User: The target is an ABM domain-containing protein from Chloroflexota, possibly a single domain of it. How does this 70-residue minibinder sit against it?

Target: MSEPIIFITTSQIEAGALDKCKDAFFKSVEFLEANGPQLLAAVCVDENELRAHSIQVHQDSESILAHWQLSDPYMRDVMQYLTTTRVDFYGQPNESVMEGMRRLSSQGTVISVTPRLVGFIRLSDKQ

Starting design: SKTAEEVMEETVERLQEYLKEVTGKEYSEEDIREYYEKNLGEVPGISADALVSSFKKYLLPKLIAYLESQ

This is the structural model for those sequences.
Amino acid sequence: MSEPIIFITTSQIEAGALDKCKDAFFKSVEFLEANGPQLLAAVCVDENELRAHSIQVHQDSESILAHWQLSDPYMRDVMQYLTTTRVDFYGQPNESVMEGMRRLSSQGTVISVTPRLVGFIRLSDKQ
Amino acid sequence: SKTAEEVMEETVERLQEYLKEVTGKEYSEEDIREYYEKNLGEVPGISADALVSSFKKYLLPKLIAYLESQ
Repeated sequence: MSEPIIFITTSQIEAGALDKCKDAFFKSVEFLEANGPQLLAAVCVDENELRAHSIQVHQDSESILAHWQLSDPYMRDVMQYLTTTRVDFYGQPNESVMEGMRRLSSQGTVISVTPRLVGFIRLSDKQ
Repeated sequence: SKTAEEVMEETVERLQEYLKEVTGKEYSEEDIREYYEKNLGEVPGISADALVSSFKKYLLPKLIAYLESQ
């Protein structure tokens, strides 16, 4: 019985790069909607603080690994315009996800894991 | 300990074997490698076991569609 995993990437957008960063996010999310395995991907931006939160819900750790294996052509553009300050996992990623996160993270990035106590997801029942 | 290339080669071989098992077709390793290199990023520090498992679960339909178009 797999439990979904939520992860939220918090990033600081570089001054002067807001519009380019937003454009890159729009294209990345469209790519992920068409091609990615996640149940949810959303980007939320505080334009005053130049802070972005990228929120993803995955069915399991293997979905996260598949997401990382997927070559998103717009992610390079996004990474040019921001610096990731923290990644927060809600649920329990497996050892492969945690090792990959540590290796993909730049120095100074805070990584946290908070196990799920209780929750639910309502997905399509057409499966 | 394994290089990224060694992990990719092992992953490609195992995906080919799996595809033969589940579809009955012998897809070209070269075509599988091309898909992998063209559409997949390097994921440092992750074993072929984990990559194959993840691929089988979430990426297989896209791989098959690619291979059938070759």

Advisor: Every structure and binding effect here is computed, with no assay behind it. The binder uses its third helix and the preceding loop. On that helix, Ser54 and Tyr58 meet the target's helical stretch around Glu62 and Ala66, while Lys57 forms salt bridges with the target's Asp60 and Glu62. The loop reaches the target's Trp68, Gln69, Gly100 and Arg103. Edited residues always belong to the binder, and their partners to the target.

User: Leu40 touches Gln69, Ser54 hydrogen-bonds to Gln69 and the backbone of Glu62 and Ala66, and Leu59 touches Ala66. Does Leu40→Phe/Ser54→Phe/Leu59→Met make the binder stick better?

Advisor: No, predicted binding worsens, and no reliable arrangement emerges. Phenylalanine cannot make serine's hydrogen bonds and may crowd the helix, though any of the edits could be responsible.

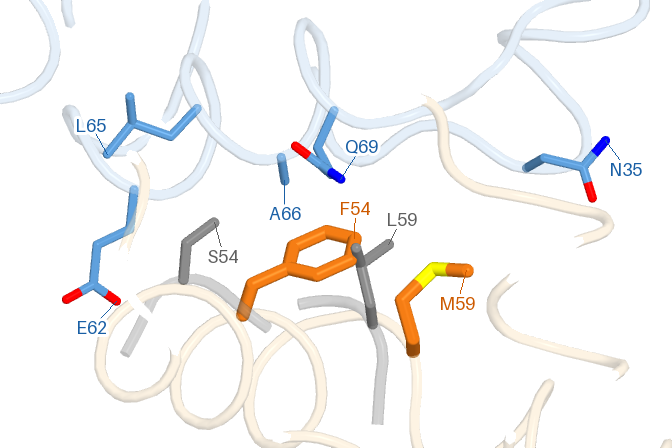
Ser54→Phe/Leu59→Met near the target's Glu62, Ala66 and Gln69, with old side chains gray, new ones orange and target residues blue. These views use one predicted model apiece and draw its polar contacts as dashes; the discussion ignores those that don't recur across predictions.

User: What consequence does Leu40→Tyr/Ile46→Asn have? These residues rest against Gln69 and Gly100, respectively.

Advisor: Predicted binding becomes weaker, with the binder's placement uncertain. Added bulk at 40 or lost hydrophobic contact at 46 could explain it.

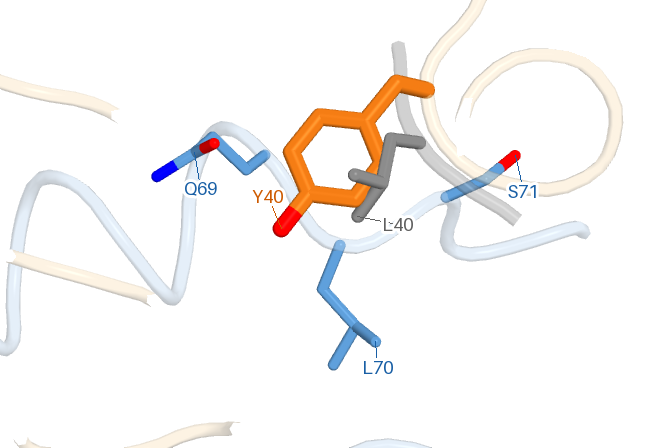
Leu40→Tyr, overlaid on the earlier pose, near the target's Gln69, Leu70 and Ser71.

User: Ala50 grazes Leu65 and Ser96, and Leu51 touches Gln69. Tyr58 lies against Pro37, Glu62, Ser63 and Ala66 and hydrogen-bonds to Asp60. Might Ala50→Tyr/Leu51→Gln/Tyr58→Ile bind more poorly?

Advisor: Yes, poorer binding is expected, and the complex is ill-defined. Losing the broad ring and its hydroxyl at 58 is a plausible cause, but this trial cannot separate the edits.

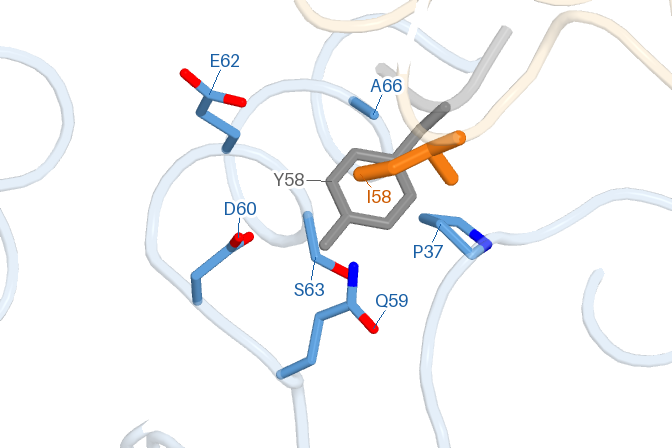
Tyr58→Ile near the target's Pro37, Asp60 and Ser63.

User: Does Ala50→Ser/Tyr58→His/Lys62→Ser make it stickier? Besides those contacts at 50 and 58, Lys62 hydrogen-bonds to Asn35.

Advisor: No, it is modelled as less sticky, without a dependable fit. Histidine keeps a ring, but both it and the serine at 62 may be too short to reach the old partners.

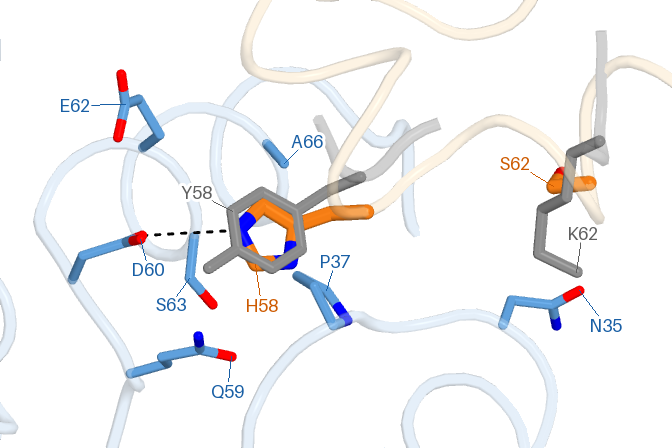
Tyr58→His/Lys62→Ser near the target's Asn35, Pro37 and Asp60.

User: Does Leu40→Lys/Val43→Asn/Tyr58→Thr lose or gain affinity? Leu40 and Val43 touch Gln69, Val43 also meets Trp68, and Tyr58 bonds to Asp60.

Advisor: It loses predicted affinity, and its position is unresolved. All these edits give up nonpolar surface, which may matter collectively.

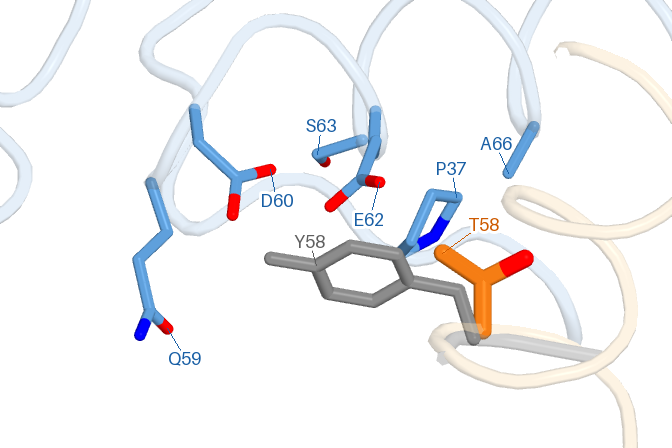
Tyr58→Thr, overlaid on the earlier pose, near the target's Pro37, Asp60 and Ala66.

User: Leu51 leans on Gln69. Does Leu51→Gln alone improve binding?

Advisor: Yes, predicted binding improves, and this becomes the working design. Gln51 still touches Gln69. Ile46 gains contact with the target's Leu65, while Ser54 rests against Ala66 but loses its bonds to the target's backbone. An amide may suit the polar Gln69 better than leucine does, although no new hydrogen bond shows this.

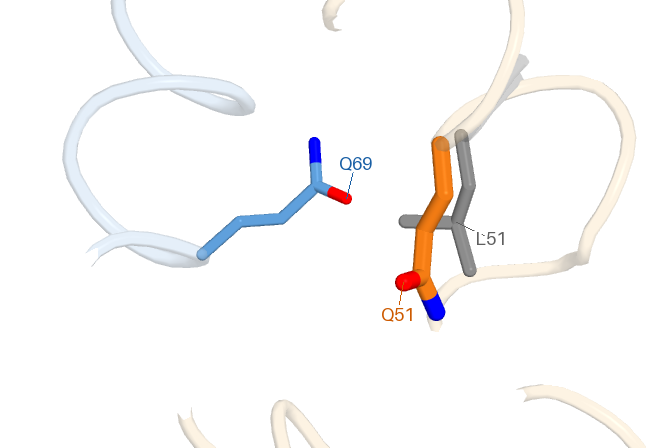
Leu51→Gln beside the target's Gln69.

User: What does Ile46→Arg/Lys57→Arg do? Ile46 touches Leu65 and Gly100, and Lys57 pairs with Asp60.

Advisor: Predicted binding becomes much weaker, with no trustworthy placement. Position 57 keeps its charge, so I suspect the long, charged arginine in the nonpolar spot at 46, though neither edit is isolated.

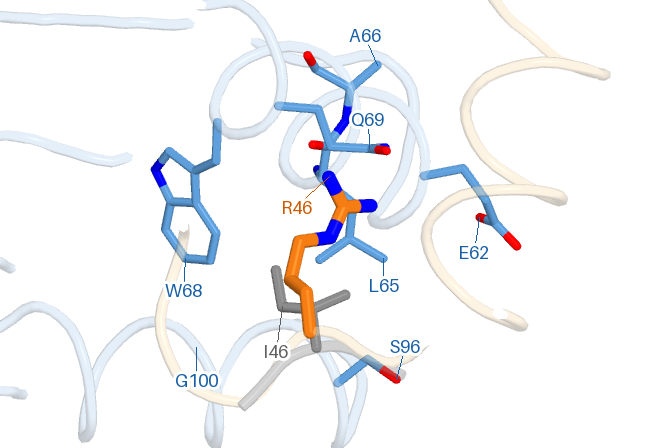
Ile46→Arg, overlaid on the earlier pose, near the target's Leu65, Trp68 and Gly100.

User: Leu40 now touches Gln69 and Leu70, Pro44 meets Arg103, and Phe55 brushes Gln69. Might Leu40→Lys/Pro44→Ser/Phe55→Met bind more poorly?

Advisor: Yes, poorer binding is expected, and the docking is uncertain. A charge beside the target's Leu70 or a looser loop without proline could each contribute.

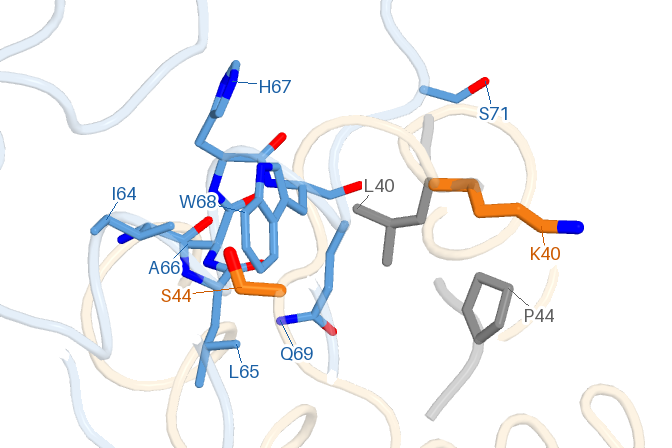
Pro44→Ser/Leu40→Lys, overlaid on the earlier pose, near the target's Trp68, Gln69 and Ser71.

User: Tyr58 still spans Pro37 to Ala66 and bonds to Asp60. Is Tyr58→Thr by itself stickier?

Advisor: No, it is predicted to be less sticky and finds no convincing fit. This isolates position 58. Threonine retains a hydroxyl, so tyrosine's reach and broad ring are probably what count.

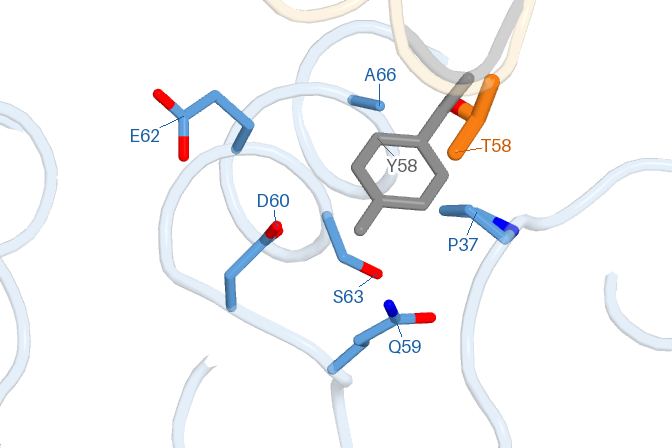
Tyr58→Thr, overlaid on the earlier pose, near the target's Asp60, Glu62 and Ser63.

User: Does Leu40→Gln/Lys57→Asn/Tyr58→Ile lose or gain affinity? Leu40 touches Gln69 and Leu70, while Lys57 and Tyr58 both engage Asp60.

Advisor: It loses a great deal of predicted affinity, leaving the complex undefined. Removing the salt bridge and the tyrosine together probably leaves the target's Asp60 without a partner.

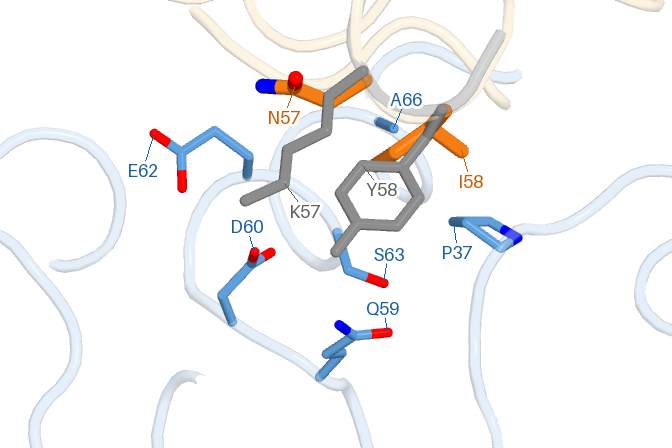
Tyr58→Ile/Lys57→Asn, overlaid on the earlier pose, near the target's Asp60 and Glu62.

User: Does Ile46→Val, at the contact with Leu65 and Gly100, help it stick?

Advisor: No, predicted binding stays roughly where it was, so Ile46 remains. Valine keeps Leu65 but loses Gly100, while Pro44 gains contact with the target's Leu104. A slightly smaller hydrophobic side chain seems tolerated.

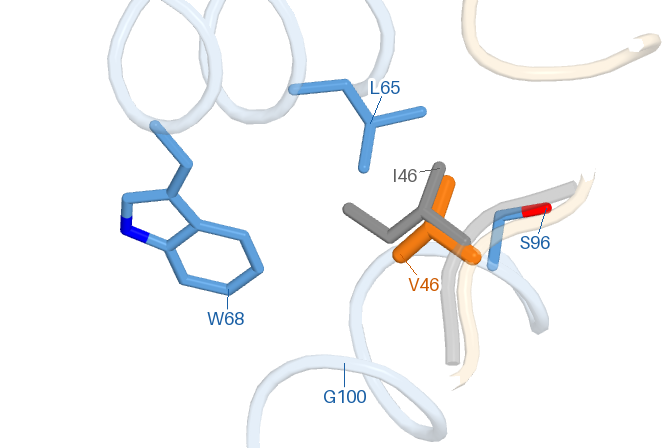
Ile46→Val near the target's Leu65 and Gly100.

User: What follows from Leu40→Phe/Gln51→Leu/Ser54→Phe? All these positions touch Gln69, and Ser54 also sits against Glu62, Leu65 and Ala66.

Advisor: Predicted binding becomes far weaker, with no credible arrangement. This undoes the helpful glutamine and again puts a ring where a small serine lies close against the target's helix, probably crowding it.

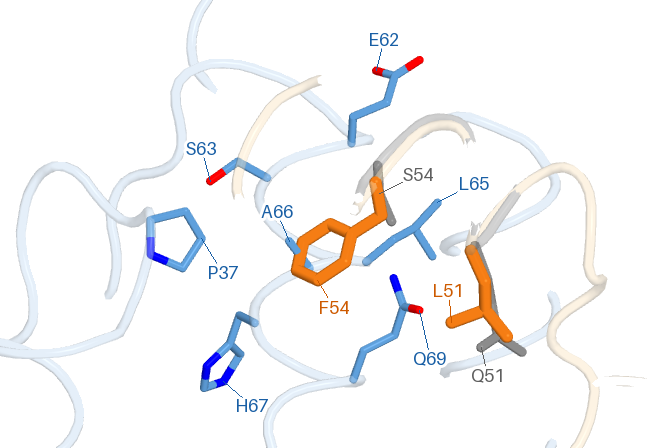
Ser54→Phe/Gln51→Leu, overlaid on the earlier pose, near the target's Leu65, Ala66 and Gln69.

User: Phe55 skims Gln69, Tyr58 covers the Asp60 patch, and Leu59 touches Ala66 and Leu70. Might Phe55→Leu/Tyr58→Leu/Leu59→Gly bind more poorly?

Advisor: Yes, much poorer binding is expected, and the placement is unreliable. Besides the loss of tyrosine, glycine removes a contacting side chain and may destabilize the binder's helix.

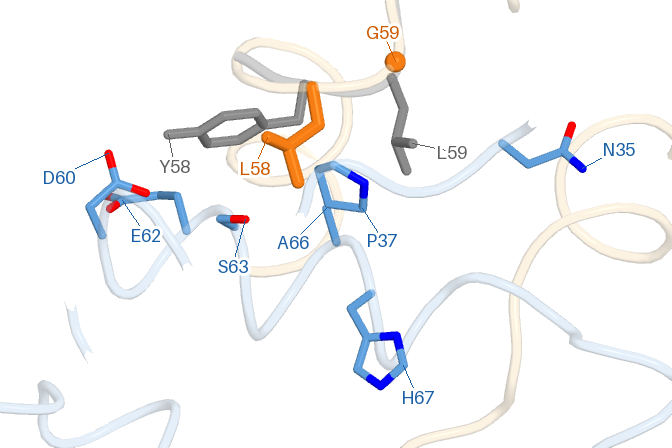
Tyr58→Leu/Leu59→Gly, overlaid on the earlier pose, near the target's Pro37, Asp60 and Ala66.

User: Does Leu40→Met/Val43→Ile/Phe55→Val make it stickier? All reach Gln69, though Phe55 only lightly; Leu40 also touches Leu70, and Val43 meets Trp68 and Leu104.

Advisor: Yes, it is modelled as stickier and becomes the working design. Met40 keeps Gln69, Val55 stays marginal, and Ile43 touches Leu65, Trp68 and Gln69. The binder's Tyr36 gains a hydrogen bond to Gln69, and Ile46 shifts from Leu65 toward the target's Ser96 and Glu99. Isoleucine may fill the hydrophobic patch better, but the credit belongs to the set.

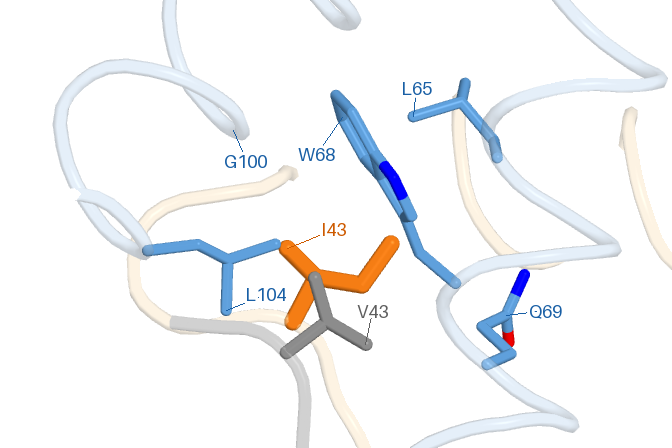
Val43→Ile near the target's Leu65, Trp68 and Leu104.

User: Leu59 rests on Ala66. Does Leu59→Thr lose or gain affinity?

Advisor: It loses substantial predicted affinity. Threonine hardly reaches Ala66, and Ser54 loses contact with the target's Leu65. A shorter, polar residue that is less suited to helices probably supports this face poorly.

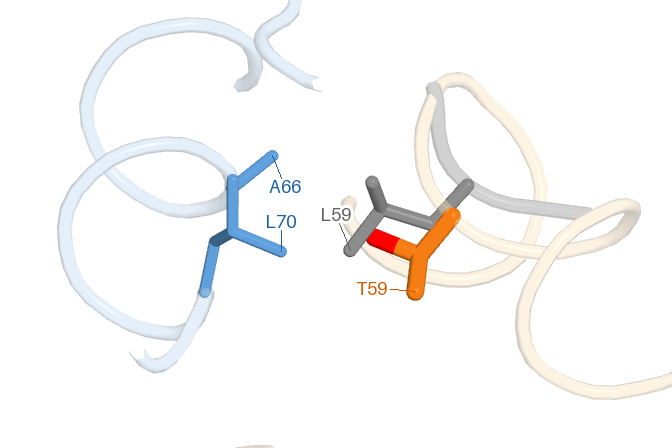
Leu59→Thr near the target's Ala66 and Leu70.

User: Neither Tyr35 nor Glu42 touches the target consistently. Does Tyr35→Ser/Glu42→Leu improve binding?

Advisor: Yes, predicted binding improves greatly, giving a new working design. Neither replacement makes a lasting contact either. Elsewhere, hydrogen bonds involving backbone atoms appear from Asn39 to the target's Ser71, Gln51 to Gln69, and Ser54 to Glu62, while Ser54 loses some packing against Ala66. The edits may reshape the loop, but their own contacts do not explain the gain.

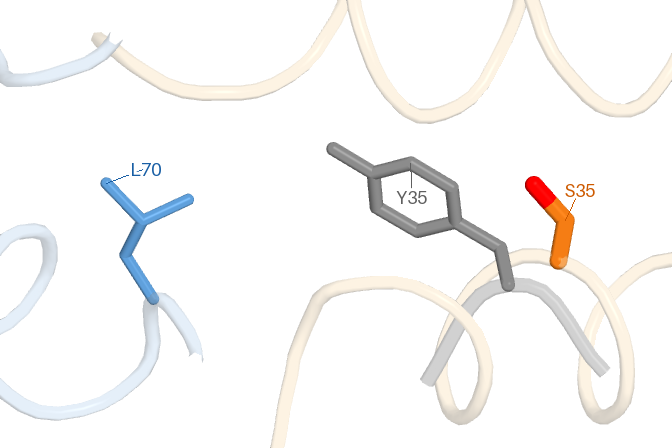
Tyr35→Ser with the target's Leu70.

User: What consequence does Pro44→Ser/Gly45→Lys have? Pro44 lightly touches Arg103 and Leu104, and Gly45 grazes Glu99 and Arg103.

Advisor: Predicted binding becomes much weaker. Ser44 has no consistent partner, and Lys45 only brushes Glu99. Met40 loses Gln69, Ile46 loses Gly100, and Gln51 loses its hydrogen bond to Gln69. Proline and glycine probably shape the turn that positions these neighbours.

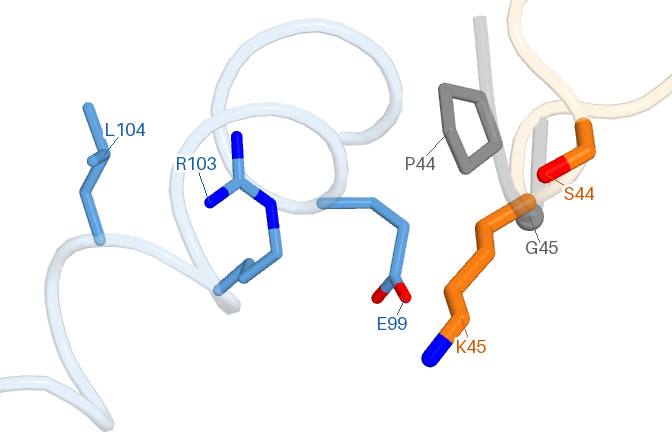
Gly45→Lys/Pro44→Ser near the target's Glu99, Arg103 and Leu104.

User: Lys62 hydrogen-bonds to Asn35 and touches Leu70. Might Lys62→Leu bind more poorly?

Advisor: No, binding is expected to be similar, and Lys62 stays. Leucine loses Asn35 and only grazes Leu70, and Asn39 loses a bond to the target's Ser71. The Asn35 bond appears dispensable.

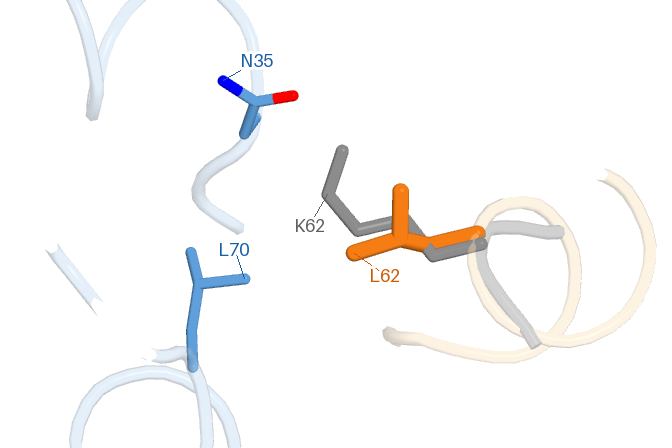
Lys62→Leu near the target's Asn35 and Leu70.

User: Is Pro44→Lys/Gln51→Lys/Leu59→Lys stickier? Pro44 skims Arg103 and Leu104, Gln51 bonds to Gln69, and Leu59 touches Ala66.

Advisor: No, it is predicted to be far less sticky, with no settled fit. Charge beside the target's Arg103 or Ala66 may be unfavorable, as may losing the proline or glutamine.

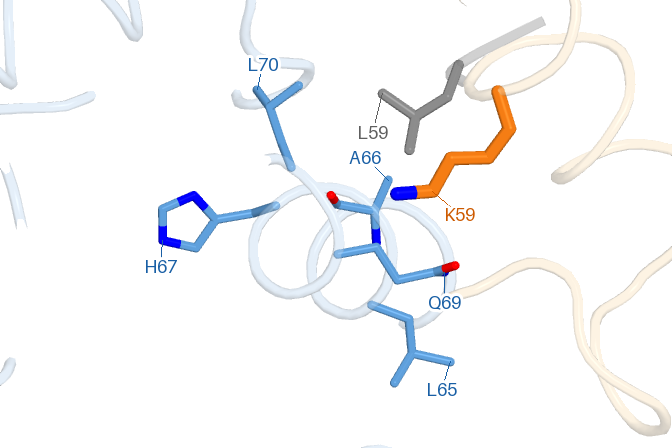
Leu59→Lys, overlaid on the earlier pose, near the target's Ala66, Gln69 and Leu70.

User: Which design is best overall, and what does this target want?

Advisor: The best carries Tyr35→Ser/Leu40→Met/Glu42→Leu/Val43→Ile/Leu51→Gln/Phe55→Val. Its predicted binding is far better than the starting design's, and its interface is confidently modelled.

Final design: SKTAEEVMEETVERLQEYLKEVTGKEYSEEDIRESYEKNMGLIPGISADAQVSSVKKYLLPKLIAYLESQ

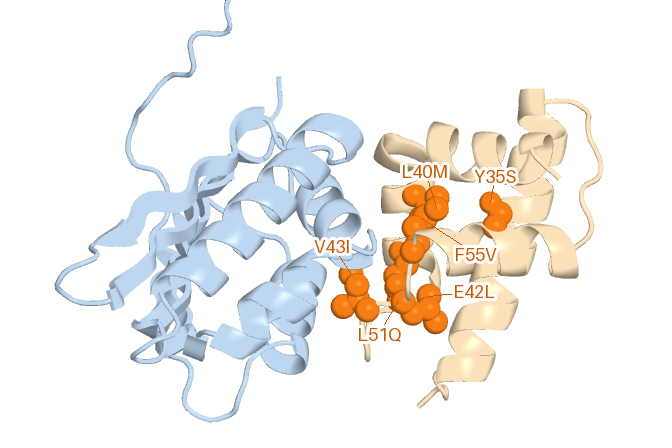
The final complex, with the target pale blue, the binder pale orange and changed side chains as orange spheres.

The predictions favor a binder that surrounds the target's Gln69, using hydrogen bonds from Tyr36, Gln51, Ser54 and the Gly41 backbone, with Met40 alongside. On the third helix, they favor Tyr58 across the target's Pro37 and Asp60 patch and Leu59 against its Ala66. Single edits support those two and Gln51. Grouped edits also suggest keeping a small serine at 54 and the Lys57 salt bridge to the target's Asp60.

In the loop, they favor branched hydrophobic residues at 43 and 46, facing the target's Leu65, Trp68 and Gly100, with Pro44 and Gly45 preserved. Ser35 and Leu42 help as a pair, apparently indirectly, while position 62 tolerates leucine. The predictions argue against shrinking 58 or 59 and, less certainly, against bulk at 54 and aromatic or charged residues at 40.